Side-chain swaps in a minibinder against a response regulatory domain

The starting design is an 84-residue minibinder that lays its first helix and several strands against a mostly helical patch of its target, a response regulatory domain-containing protein from Azospirillaceae. All structures and binding outcomes here are computed, and none has been measured.

Target sequence: MNILLVEDEALIAMEQQLYLEEAGHSVTGPATHAAAALTMAASRRHDLALVDVHLARDTNGIMVARELTGMGVPCLFVTSHPEEAQASGYGLGCLIKPFSQEELTRSVELALEIAAGRQAALAPASAPPRNLLLFG

Starting design: SLTVKPSELDEVEPRLDNILRHLKPDGAKAIKAAFSLVRTAAKAGLHGVEIVEVFKARTKRGRNVEMEFRLEPSGLVVISADLN

In silico complex, binder last:
């Protein structure tokens, strides 16, 4: 699957990229701000965007997710504080920091199934990660 | 890149350790030593000089990692990471 990574912290971004590539995904980014995220989103098709809620001071991750959703890119938020993301009305859900490699991988795979229109009940093999908060 | 105050470096180290687990052992050890050197200098309040440590390593899957740890004259630490 093709995943757009929107994250401005270099070590967090590399960690997530390594985890996602090890799980067999292709990763675009990291995009550190809104203009980069939108440019990368337009350059190729993406199945999901992982969007950090708190990017650099001049960029709000919720606003980035709004724009990406308008472009047809489903979003999963990543944050330590899910309340703002949940209230926004955008995105499929929120992966709450901190998380393990397994928690990231499972959350992304579940988000990809939801984005493809598959019901969560069709993937009963394991419980969703405890730190994954799905919206709706 | 990531710019941090010296007081924030203890929060950075676990994130670095997660990355290091994906690297071949010699490169992981070298990068950890470079981080520790810059952290020690930064926490000691060293300022007015610049310290730059640049290291290359390979992941266990064969990807290239380059990291730079820079102590700026201001006393802030700038960390850059690249995966190829």

From the binder's helix, Arg15, Asn18, Ile19 and His22 meet a stretch of the target running from Glu9 to Glu22. From its strands, Val65, Ile79, Ala81 and Leu83 cover the target's Leu11, Met14, Gln17 and Leu18. Each step makes one swap in the current lead, the best design so far.

The first step puts tyrosine in place of Ile79, which sits on the binder's fourth strand against the target's Leu11. The modelled interaction is essentially unchanged, so isoleucine stays. Tyrosine still touches Leu11 and hydrogen bonds to the target's Glu9, while the binder's Arg15 moves its salt bridge from Glu9 to Glu15 and its His22 loses a hydrogen bond. Gains and losses may cancel.

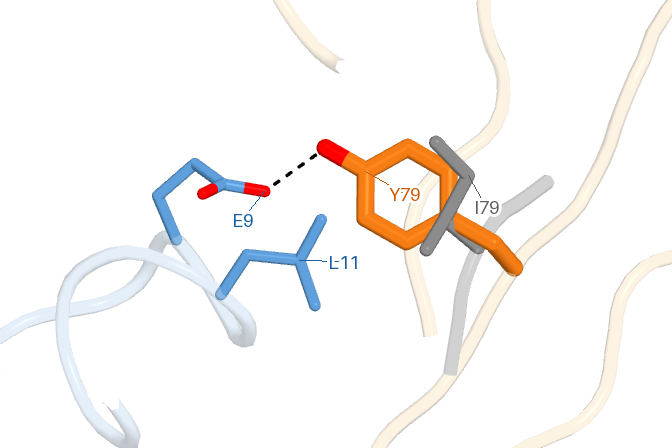
Tyrosine (orange) in place of Ile79 (gray), with the target's Glu9 and Leu11 in blue. Here and below, any dashes link polar atoms that lie close in one sampled model; the discussion ignores those that don't recur across predictions.

Methionine in place of Ile79 offers the target's Leu11 a more flexible neighbor. This is expected to make little difference, and the starting design remains the current lead. Methionine only grazes the target's Ala10 and Leu11, suggesting that close packing here matters little.

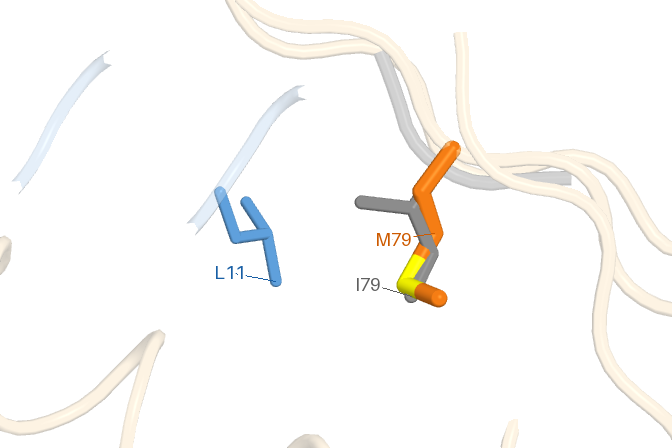
Methionine in place of Ile79, beside the target's Leu11.

On the binder's helix, phenylalanine goes in place of His22, which lies against the target's Leu18 and Tyr19 and hydrogen bonds to Glu22. The modelled interaction gets stronger, and Phe22 is carried forward. The new ring rests on the same residues without the hydrogen bond, and the binder's Ile19 now reaches Leu18. A nonpolar ring probably suits this leucine and tyrosine surface well enough to outweigh the lost bond.

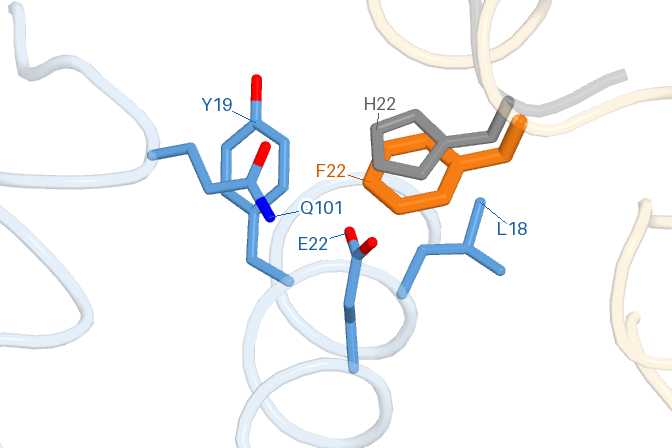
Phenylalanine in place of His22, with the target's Leu18, Tyr19, Glu22 and Gln101.

Next comes asparagine in place of Leu83, a fourth-strand residue that touches the target's Met14, Gln17 and Leu18 in the current lead. The swap is expected to hurt and is dropped. Asparagine hydrogen bonds to Gln17 but loses Leu18, apparently a poor exchange for nonpolar packing.

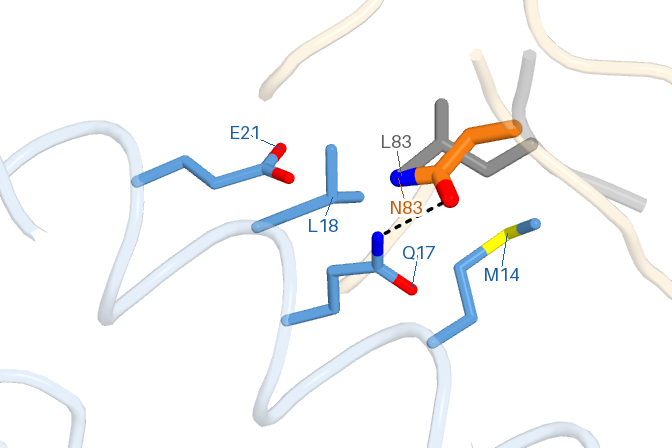
Asparagine in place of Leu83, with the target's Met14, Gln17, Leu18 and Glu21.

Histidine is then tried in place of Arg15, a helix residue whose salt bridge in the current lead goes to the target's Glu15. This is expected to help, and His15 is kept. Histidine hydrogen bonds to Glu15 and nestles against both it and the target's Ile12, while the binder's Met67 gains contact with Leu11. A compact ring may fit better because it combines polar bonding with packing.

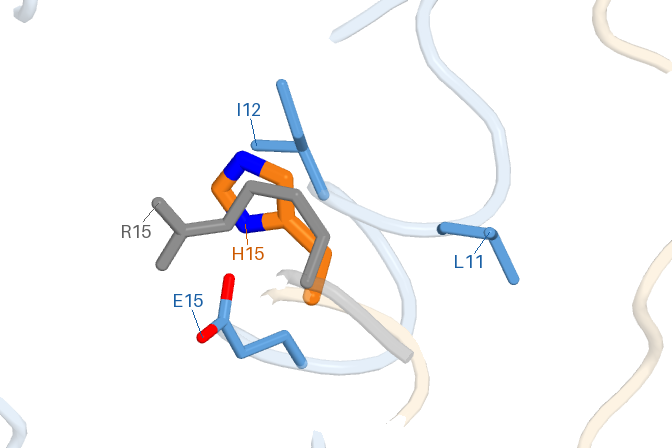
Histidine in place of Arg15, with the target's Leu11, Ile12 and Glu15.

Valine in place of Ile79 trims a carbon from the side chain beside the target's Leu11. The modelled interaction holds steady, and isoleucine is retained. Valine reaches Leu11 too, so the extra carbon seems dispensable.

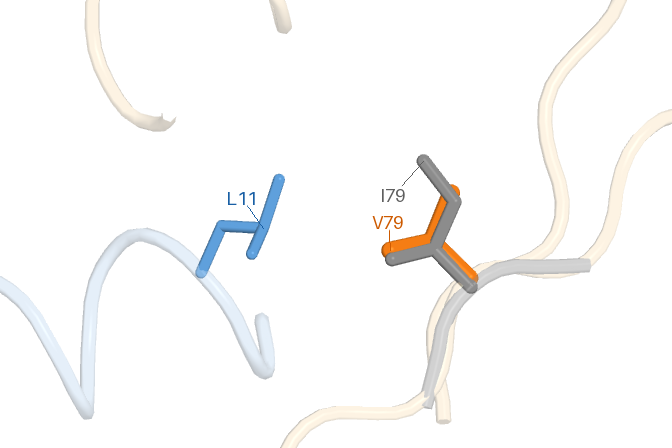
Valine in place of Ile79, beside the target's Leu11.

On the binder's third strand, proline goes in place of Arg63, which forms a salt bridge with the target's Glu21. The modelled interaction gets weaker, so arginine stays. Proline makes no consistent contact with the target. The missing charge pair is a likely cause, though proline also fits poorly in many strands.

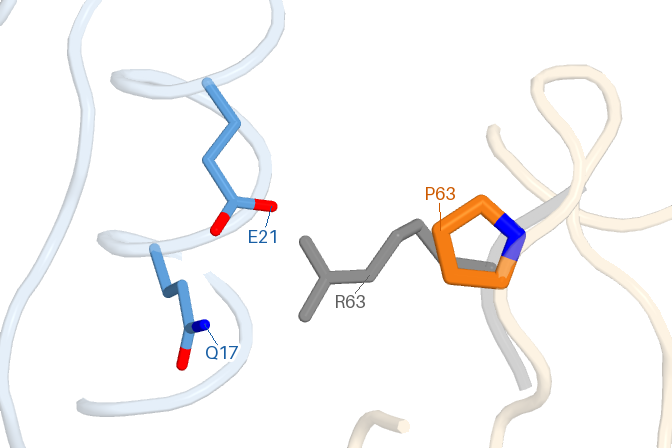
Proline in place of Arg63, with the target's Gln17 and Glu21.

Tyrosine in place of Arg63 presents an aromatic side chain to the same target glutamate. It is expected to hurt and is set aside. The tyrosine only brushes Glu21. Since strands readily accommodate tyrosine, the lost salt bridge is the simplest explanation for both results at this position.

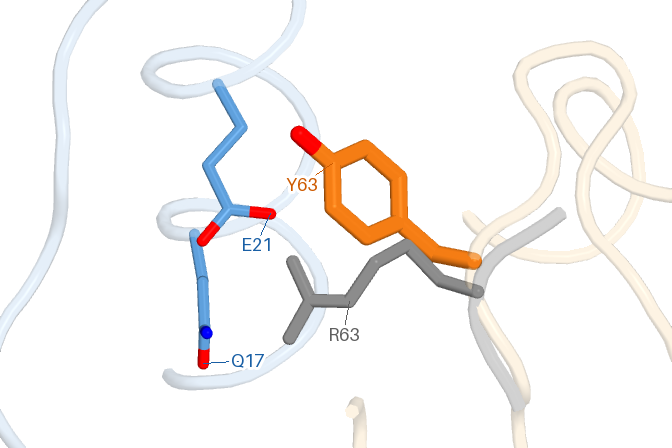
Tyrosine in place of Arg63, with the target's Gln17 and Glu21.

The following step puts asparagine in place of Phe22, whose ring covers the target's Leu18, Tyr19 and Glu22. Here the modelled interaction gets much weaker, and phenylalanine remains. Asparagine touches only Leu18. Together with the histidine comparison, this suggests that the site rewards a broad nonpolar surface.

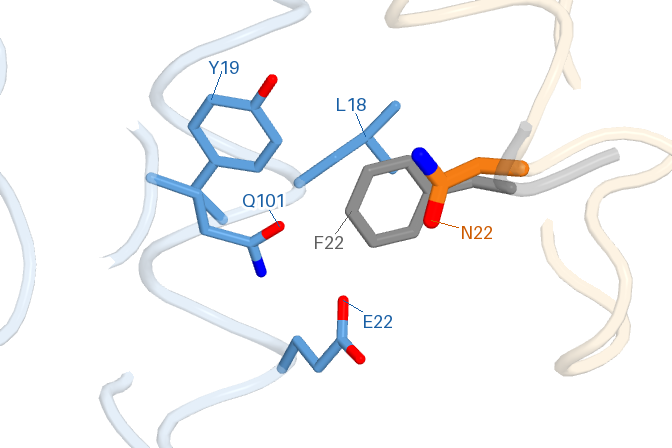
Asparagine in place of Phe22, with the target's Leu18, Tyr19, Glu22 and Gln101.

Leucine goes in place of Ile19, which projects from the binder's helix among the target's Leu11, Met14, Glu15 and Leu18. The swap is expected to hurt badly and is not kept. Leucine holds on to Leu11 and Met14 but loses Glu15 and Leu18, and the binder's Met67 parts from Leu11. Leucine and isoleucine are isomers, so the position of the branch probably decides the fit.

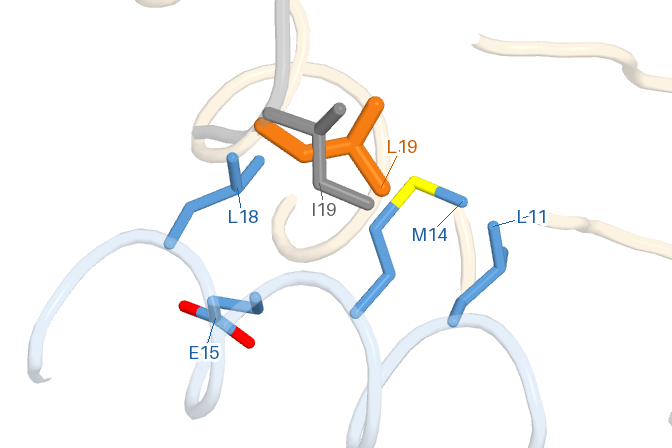
Leucine in place of Ile19, with the target's Leu11, Met14, Glu15 and Leu18.

Lysine in place of Leu83 brings a positive charge to the spot facing the target's Met14, Gln17 and Leu18. The result is a weaker modelled interaction, and leucine stays. Lysine keeps Gln17 and Leu18 and forms a salt bridge with the target's Glu21, but it leaves Met14, and the binder's Met67 loses Leu11. The charge pair apparently cannot repay the lost packing.

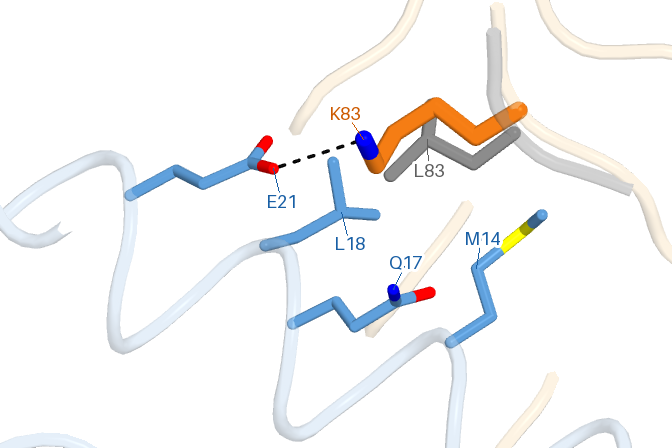
Lysine in place of Leu83, with the target's Met14, Gln17, Leu18 and Glu21.

Against those same target residues, Met14, Gln17 and Leu18, proline is tried in place of Leu83. The modelled interaction becomes far weaker, leaving the current lead as it was. Proline misses Leu18, and the binder's Met67 again loses Leu11. Lacking a backbone amide hydrogen, proline may also disturb the strand, which could explain why it fares worse than asparagine or lysine.

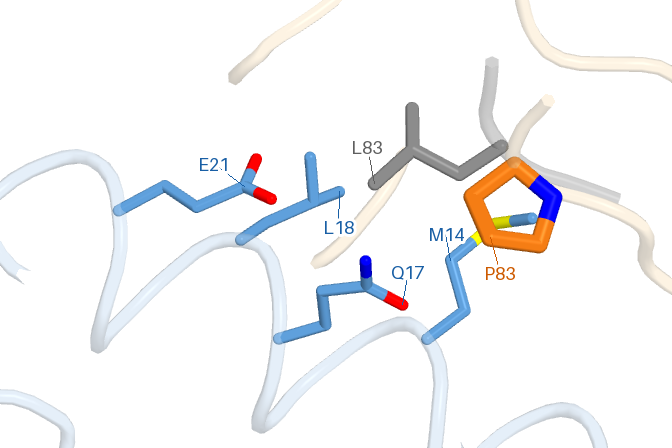
Proline in place of Leu83, with the target's Met14, Gln17, Leu18 and Glu21.

On the binder's first strand, glutamine goes in place of Leu2, which leans on Glu9 in a target loop. This swap is expected to help, and Gln2 joins the current lead. Glutamine touches the target's Glu9 and Ala10 and hydrogen bonds to the backbone of Ala10 and Leu11. The binder's Val12, His15 and Leu16 also close in on Leu11. Backbone groups at the start of a helix often lack partners, so glutamine plausibly satisfies them and anchors this end of the interface.

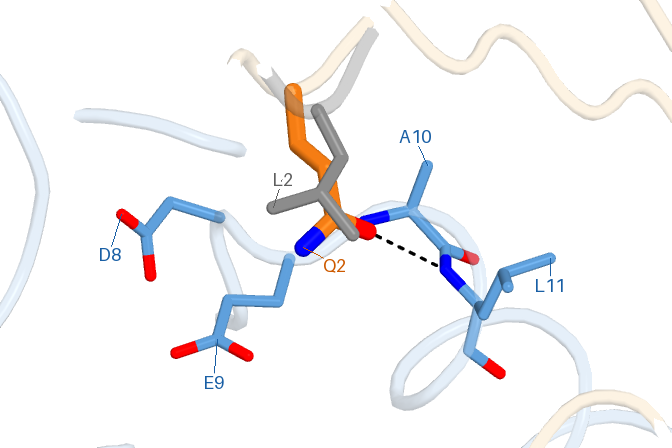
Glutamine in place of Leu2, with the target's Asp8, Glu9, Ala10 and Leu11.

With Gln2 present, asparagine is again put in place of Phe22, which still lies over the target's Leu18, Tyr19 and Glu22. The modelled interaction gets weaker, and Phe22 is retained. As before, asparagine reaches only Leu18. The penalty is smaller this time, a difference that the local contacts do not explain.

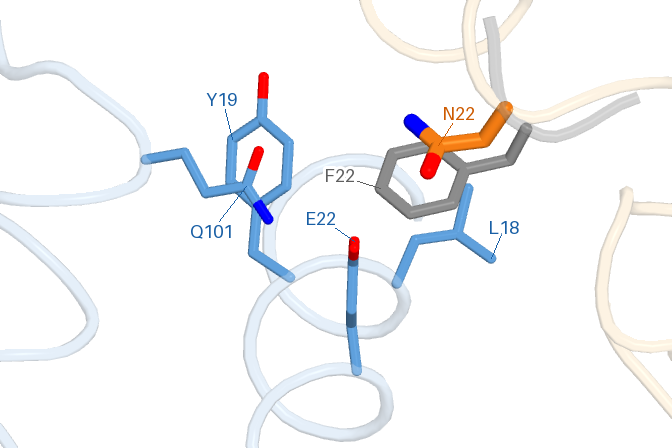
Asparagine in place of Phe22, with the target's Leu18, Tyr19, Glu22 and Gln101.

Phenylalanine in place of Asp82 alters a fourth-strand residue that only skims the target's Met14. It is expected to be neutral, and aspartate stays. The ring has equally little contact with Met14, probably because this position points away from the interface.

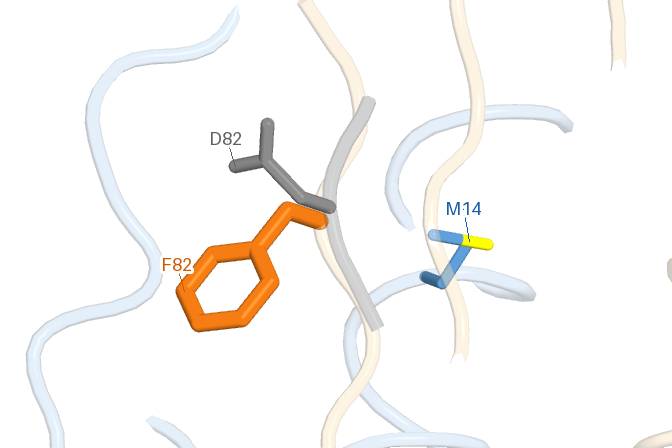
Phenylalanine in place of Asp82, near the target's Met14.

Back on the binder's helix, tryptophan goes in place of Leu16, which rests against the target's Leu11. The modelled interaction gets much weaker, so leucine is kept. Tryptophan hardly meets Leu11, the binder's His15 and Met67 lose their contact with it, and Gln2 no longer lies against the target's Ala10. The bulky ring likely disrupts a closely fitted cluster.

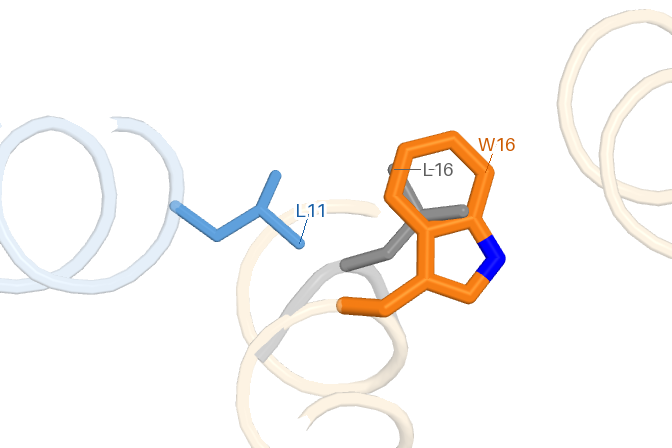
Tryptophan in place of Leu16, beside the target's Leu11.

The best design overall carries glutamine in place of Leu2, histidine in place of Arg15 and phenylalanine in place of His22. Its modelled interaction is far stronger than that of the starting design, and its interface is predicted with confidence.

Final design: SQTVKPSELDEVEPHLDNILRFLKPDGAKAIKAAFSLVRTAAKAGLHGVEIVEVFKARTKRGRNVEMEFRLEPSGLVVISADLN

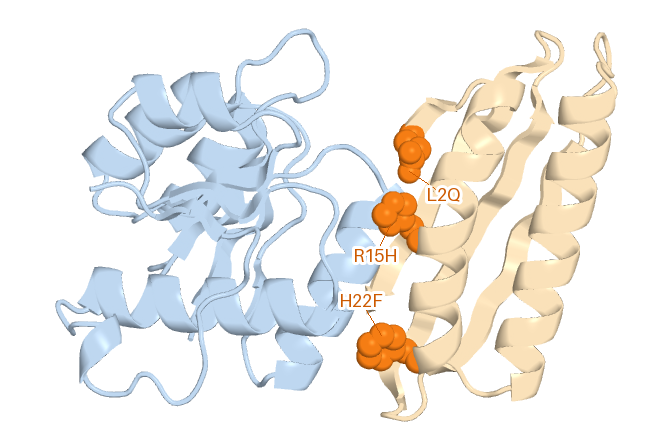
The final complex, with the target in pale blue, the binder in pale orange and the side chains that differ from the start as orange spheres.

Against this target, the predictions favor a binder that closely covers the nonpolar strip of Leu11, Met14, Leu18 and Tyr19. On the binder, that means isoleucine's particular branching at position 19, a nonpolar aromatic ring at 22, and leucine at 16 and 83. Around this core they favor well-placed polar partners: glutamine at 2 for the target's backbone at Ala10 and Leu11, histidine at 15 for its Glu15, and arginine at 63 for its Glu21.

Binder positions 79 and 82 tolerate the swaps tried, with no predicted gain. The changes to avoid, by these predictions, are tryptophan's bulk at 16, leucine at 19, a small polar residue at 22, loss of the positive charge at 63, and proline at 63 or 83. At position 83, trading leucine's packing for a hydrogen bond or a salt bridge is also expected to hurt.